# A nanobody against bacterial acyl carrier protein

This site on acyl carrier protein sets exposed hydrophobic side chains among acidic residues and a polar loop. A binder has to cover the nonpolar surface without stripping water from charged and polar groups that then find no partner.

Target sequence: MDHEALTQLVAETFGIAPDRVRDELAYESIPEWDSLNHVNLMLALEQRTGRSIDEDTMVELTTVAAIREFVAR

Starting nanobody: QVQLQESGGGLVQPGGSLRLSCAASGSLSDYGMVGWYRQAPGKQREPVAISLSEDYLGYAEPVKGRFTISRDNAQNKVYLQMNSLKPEDTAVYYCWLKRRGGIDQSWGQGTQVTVSS

Predicted starting complex, target first:
């Protein structure tokens, strides 16, 4: 999953403009990134990558930077 | 394949309460995440409440403070307590599970909730 595809996935999941999707964006730093939308994003990420994300990892992927690093592995 | 069966739906007046129940044919301990989705006529199915763990619960904004998701692993059941019901809560409600260590999701057949005077 490349950089632009992740940006679009996050933007679509939260209903925000793609230019707001920056590496420092974090869980609960904006109203749109709440607990339900976090889970929605994690589930969408599993479907796009075909990779399982266990629950412990889901609660740790709390910034765009962390998610970007996770998908690069 | 796990089978899910919802119950507890029905017709209720605005301001009323319902408790939805979802019985699973297998052990709930195999499922890390549980949830409820709903679909109103002419709309897309949307998440209502999802439990990632005992300490991580997510609710859709329109239901916060009114709905409570819970699970009973010993009885293999998931619940949705719905209070202060409104006509806009009218929908088919679906039980949902996601297996630990996989991406597979399981869905129930749905139970109708109708909020009308």
């Amino acid at each position: 999953m490349d950089h632009e595809a992740l940006t679009q996935l996050v933007a679509e999941t939260f209903g925000i403009a793609p230019d707001r999707v920056r590496d420092e964006l974090a869980y609960e730093s904006i109203p749109e990134w709440d607990s339900l939308n976090h889970v929605n994003l994690m589930l969408a990420l599993e479907q796009r990558t075909g990779r399982s994300i266990d629950e412990d990892t889901m609660v740790e992927l709390t910034t765009v930077a962390a998610i970007r690093e996770f998908v690069a592995r | 394949q796990v089978q899910l069966q919802e119950s507890g739906g029905g017709l209720v007046q605005p301001g009323g309460s319902l408790r939805l129940s979802c019985a699973a044919s297998g052990s709930l301990s195999d499922y890390g995440m549980v949830g409820w989705y709903r679909q109103a006529p002419g709309k897309q199915r949307e998440p209502v409440a999802i439990s990632l763990s005992e300490d991580y619960l997510g609710y859709a904004e329109p239901v916060k403070g009114r709905f409570t998701i819970s699970r009973d692993n010993a009885q293999n059941k998931v619940y949705l307590q719905m209070n202060s019901l409104k006509p806009e809560d009218t929908a088919v409600y679906y039980c949902w599970l996601k297996r630990r260590g996989g991406i597979d999701q399981s869905w129930g057949q749905g139970t109708q909730v109708t909020v009308s005077s």

All structures and outcomes here are computed, and none is measured. Each mutant is built on and compared with the reference, the best design so far. Numbering is sequential along each chain, with no antibody scheme, and residues are the nanobody's unless assigned to the target.

## The helical face and its margins

The first mutant is Met33→Leu/Gly58→Leu. Met33 in CDR1 rests on target Leu43 and Met58, while Gly58 in CDR2 grazes target Ser35 and Leu36. On this prediction, the pair would make binding weaker, so the starting design remains the reference. Leu33 meets target Glu55 instead, and Leu58 covers target Ser35, Leu36 and Val39. Lost hydrophobic contact at 33 or crowding at 58 could be responsible.

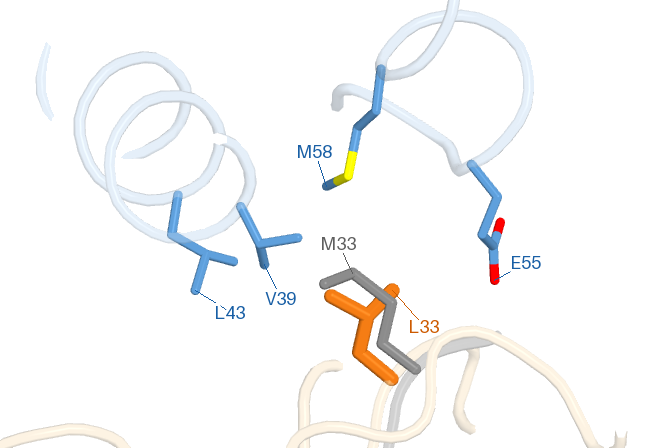
Met33→Leu, with the old side chain gray, the new one orange, and target Val39, Leu43, Glu55 and Met58 blue. In every panel, a dashed line is a polar contact in that particular model; the text counts only contacts that most of the models share.

Gly58→Lys/Ile103→Val alters the same glycine and a CDR3 residue lying against target Glu46 and Ser52. In this variant, predicted recognition is far poorer. No reliable binding mode emerges, so contacts cannot say which change is at fault.

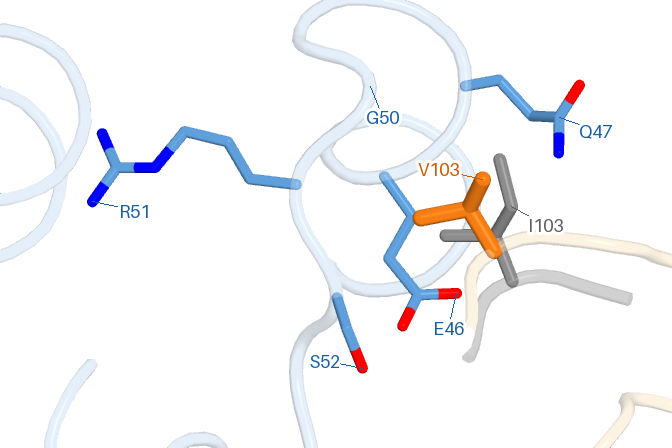
Ile103→Val beside target Glu46, Gln47 and Ser52.

Tyr56→Asp replaces a CDR2 ring that spans target Ser35, Val39 and Val59. Here, modelled binding suffers. Aspartate only brushes target Val59, and a short, charged group is probably poor cover for two valines.

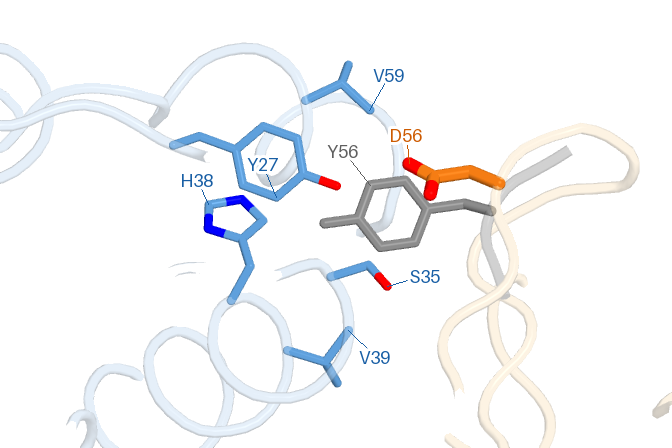
Tyr56→Asp near target Ser35, Val39 and Val59.

Arg100→Lys changes a CDR3 residue that just reaches target Glu55. With this change, predicted binding stays about where it was, and arginine is retained. Lysine's contact is equally marginal, which may explain why either cation serves.

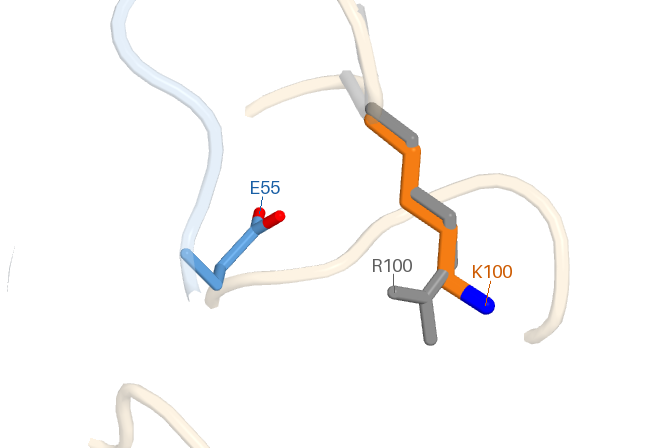
Arg100→Lys beside target Glu55.

Tyr56→Gly removes the side chain lying across target Ser35, Val39 and Val59. The prediction is that this would weaken binding. Glycine has no lasting target contact, and Met33 leaves target Leu43, as it does with Asp56. Both results suggest that the ring's packing matters.

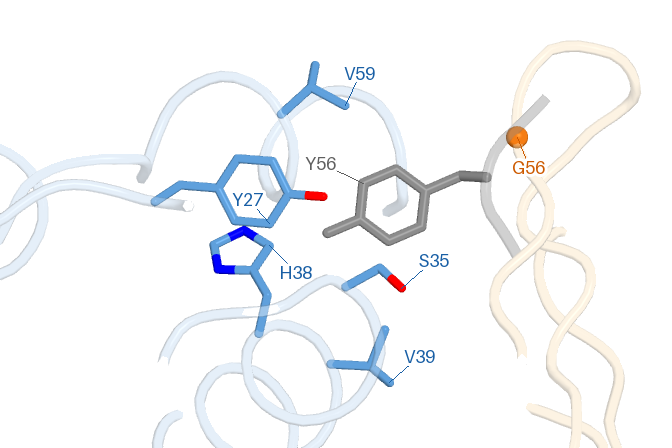
Tyr56→Gly facing target Ser35, Val39 and Val59.

Tyr56→Leu/Gly101→Tyr changes that ring again, along with a CDR3 glycine that skims target Ser52. Computed recognition is much poorer in this mutant. The nanobody cannot be placed with confidence, leaving no contacts to interpret.

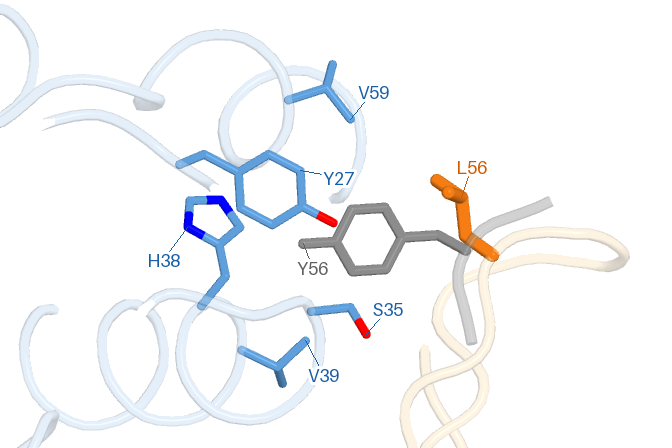
Tyr56→Leu with target Ser35, Val39 and Val59.

Tyr31→Met/Gly58→Ala pairs a CDR1 position lacking steady target contact with the glycine beside target Ser35 and Leu36. For this pair, predicted binding improves, and the mutant becomes the reference. Ala58 settles against both target residues, Met31 has no stable contact, and Ile103 gains a backbone hydrogen bond to target Gln47. A methyl group plausibly fills a small gap, although the two changes are not tested separately.

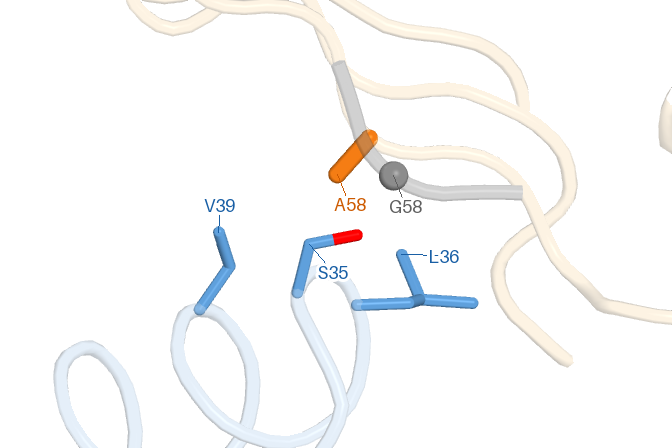
Gly58→Ala against target Ser35, Leu36 and Val39.

## The glutamates and the loop between them

Ser53→Tyr/Gly101→Tyr replaces residues that lightly touch target Glu55 and Ser52, respectively. When it comes to this pair, computed binding gets far worse. Tyr53 leans on target Glu55, while Tyr101 still hardly reaches target Ser52. These contacts do not explain so large a loss.

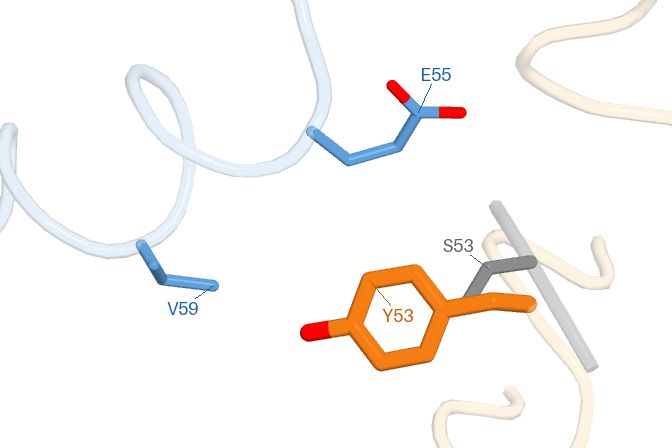
Ser53→Tyr near target Glu55 and Val59.

Lys98→Arg changes a CDR3 residue that lies along target Leu43 and Glu46 and forms a salt bridge with the latter. On this prediction, arginine would make binding stronger, and it is carried forward. It bridges target Glu46 and Glu55 and hydrogen-bonds to the backbone of target Ile53, while Met33 regains target Leu43. The broad guanidinium group can probably satisfy more acceptors than lysine's single amine.

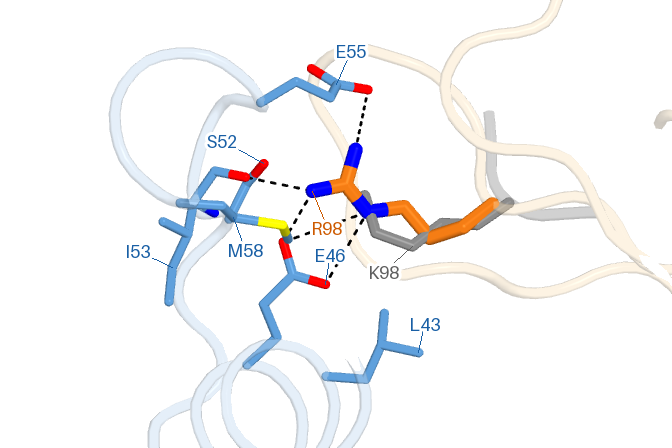
Lys98→Arg among target Glu46, Ile53 and Glu55.

In Ala58→Leu/Ile103→Gly, the old alanine contacts target Ser35 and Leu36, and the isoleucine engages target Glu46, Gln47, Gly50 and Ser52. Predicted recognition is far poorer in this variant, with no dependable pose. Crowding at 58 and lost packing at 103 are both plausible.

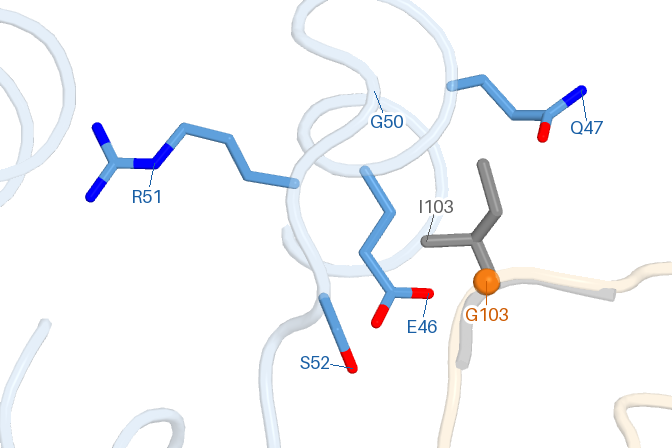
Ile103→Gly beside target Glu46, Gln47, Gly50 and Ser52.

Trp96→Ile/Gly102→Gln replaces a ring resting on target Leu43 and a glycine whose backbone hydrogen-bonds to target Ser52. Modelled binding suffers. Neither new residue holds a steady contact, so either loss could contribute.

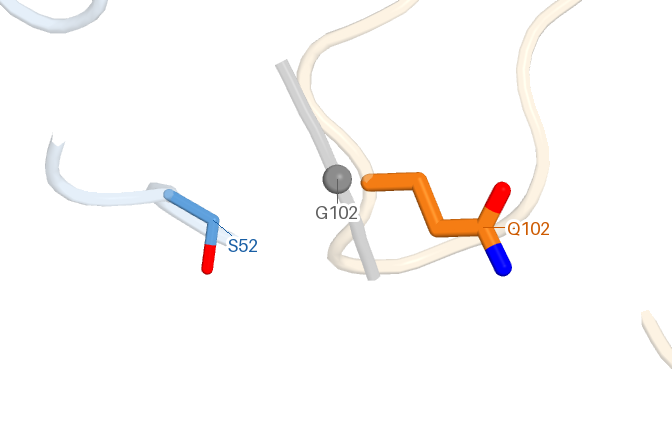
Gly102→Gln near target Ser52.

## Around the target's Met58 and the adjoining loop

Leu52→Met changes a CDR2 residue in contact with target Met58. Predicted binding stays roughly where it was, and leucine remains. Methionine reaches target Glu55, Met58 and Val59, but the cost of ordering a flexible chain may offset the wider contact.

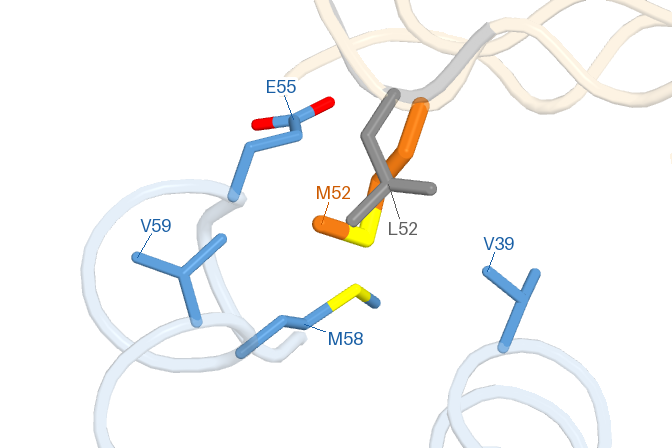
Leu52→Met facing target Glu55, Met58 and Val59.

Arg98→Lys/Gly101→Ala alters the arginine linking target Glu46, Ile53 and Glu55, plus the glycine near target Ser52. Together they are predicted to make binding much weaker. Lysine keeps the bridge to target Glu46 but loses the other two polar links, and alanine adds no contact. This fits the earlier gain from arginine, though losing glycine's flexibility may also matter.

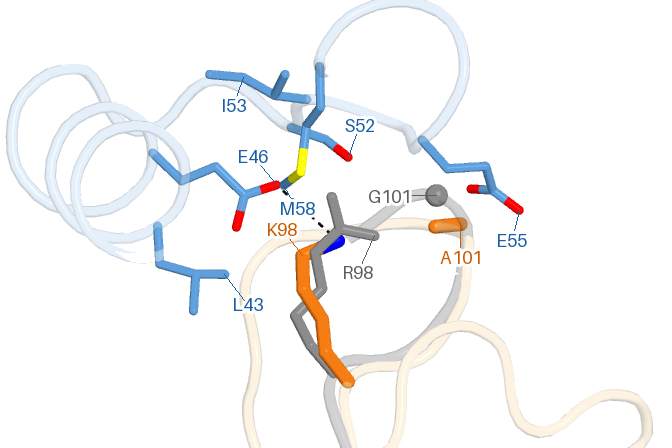
Arg98→Lys/Gly101→Ala with target Glu46, Ser52, Ile53 and Glu55.

Leu52→Tyr returns to the leucine on target Met58. In this variant, computed recognition is poorer. Tyrosine meets target Val39 instead, and Arg98 loses its bridge to target Glu55. The rigid ring seems to fit less well than leucine or methionine.

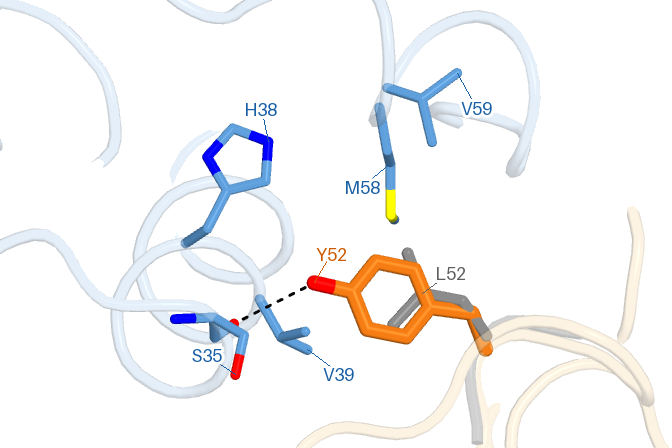
Leu52→Tyr near target Val39, Met58 and Val59.

Arg98→Leu/Ile103→Tyr changes two residues that both engage target Glu46 and the loop following it. For this pair, predicted binding suffers badly, and no trustworthy complex results. Lost charge pairing or excess bulk could be the cause.

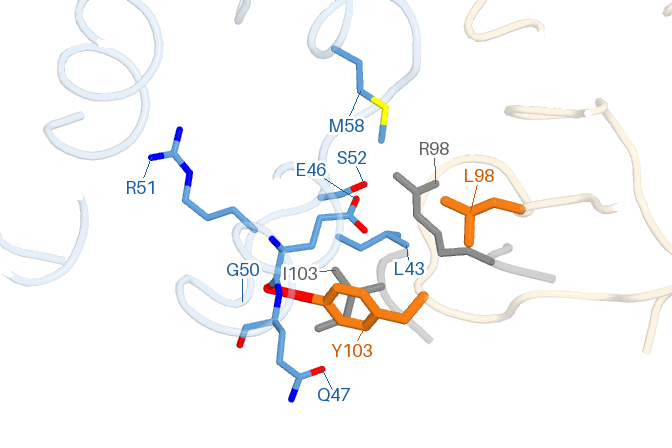
Arg98→Leu/Ile103→Tyr among target Leu43, Glu46, Gln47 and Ser52.

Gly102→Ser adds a side chain where the backbone hydrogen-bonds to target Ser52. Computed binding stays about the same, and the reference stands. Serine loses that bond and only grazes target Glu46 and Ser52, suggesting that the bond is dispensable.

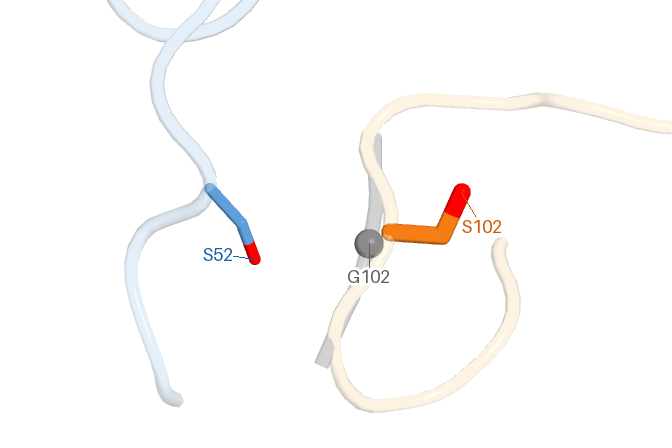
Gly102→Ser beside target Ser52.

Met33→Phe/Gly102→Thr changes that glycine together with the methionine on target Leu43, Glu55 and Met58. On this prediction, the pair would strengthen binding, and the mutant becomes the reference. Phe33 keeps those contacts and adds target Asp54, while Thr102 remains peripheral. Ser53 gains a hydrogen bond to target Glu55, which loses its salt bridges with the nanobody's Arg98 and Arg100. Broader packing by the ring is a plausible cause, but its share is not isolated.

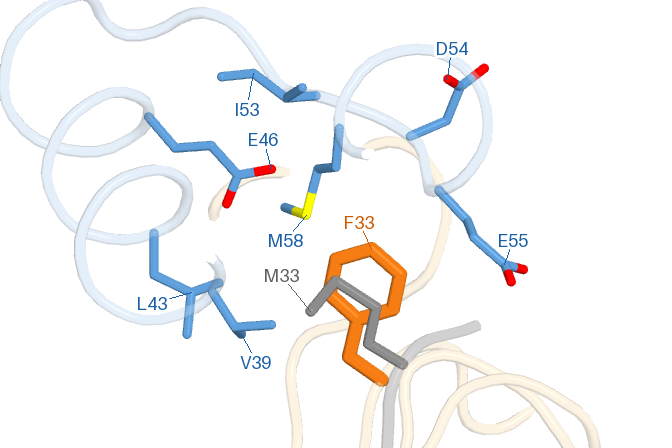
Met33→Phe against target Leu43, Asp54, Glu55 and Met58.

Ser53→Gly/Arg98→Lys replaces the serine bonded to target Glu55 and the arginine holding target Glu46 and Ile53. Predicted recognition is far poorer. The bridge to target Glu46 survives, but both hydrogen bonds disappear and Phe33 leaves target Leu43. Lysine again appears an incomplete substitute, though the missing hydroxyl may contribute.

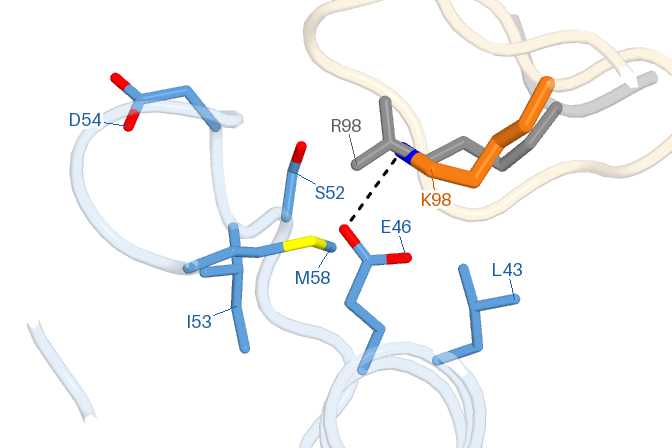
Arg98→Lys near target Leu43, Glu46 and Ile53.

## The whole interface

The best design carries Tyr31→Met/Met33→Phe/Gly58→Ala/Lys98→Arg/Gly102→Thr. It is predicted to bind far better than the start, with a confidently modelled interface.

Final nanobody: QVQLQESGGGLVQPGGSLRLSCAASGSLSDMGFVGWYRQAPGKQREPVAISLSEDYLAYAEPVKGRFTISRDNAQNKVYLQMNSLKPEDTAVYYCWLRRRGTIDQSWGQGTQVTVSS

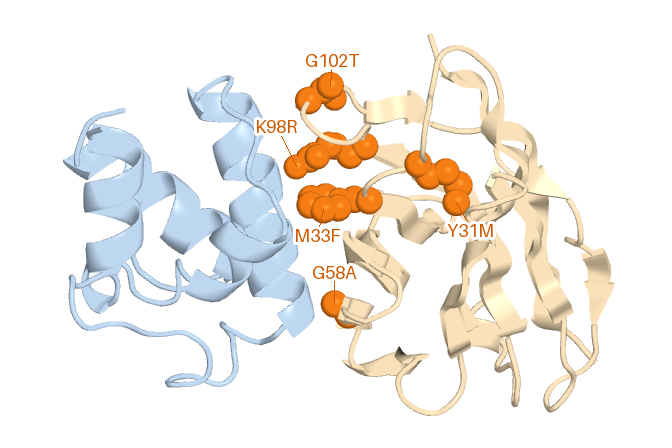
The final complex, with the target pale blue, the nanobody pale orange, and side chains that differ from the start as orange spheres.

The predictions favor hydrophobic cover over the target's helices. Phe33 lies on target Leu43 and Met58, and Trp96 also meets target Leu43. Pro47, Ile50 and the small Ala58 surround target Leu36. Position 56 does best with tyrosine, while 52 accepts leucine or methionine.

At the polar edge, the clearest single preference is arginine at 98, pairing with target Glu46 and bonding to the backbone of target Ile53. Ser53 offers a hydrogen bond to target Glu55, and Ile103 packs along the target loop. Position 100 takes arginine or lysine, and 102 tolerates a small hydroxyl-bearing residue.

The predictions argue against aspartate or glycine at 56, tyrosine at 52 and lysine at 98. Long side chains at 58 and replacements of Gly101 or Ile103 also look unfavorable, although that evidence comes only from paired changes.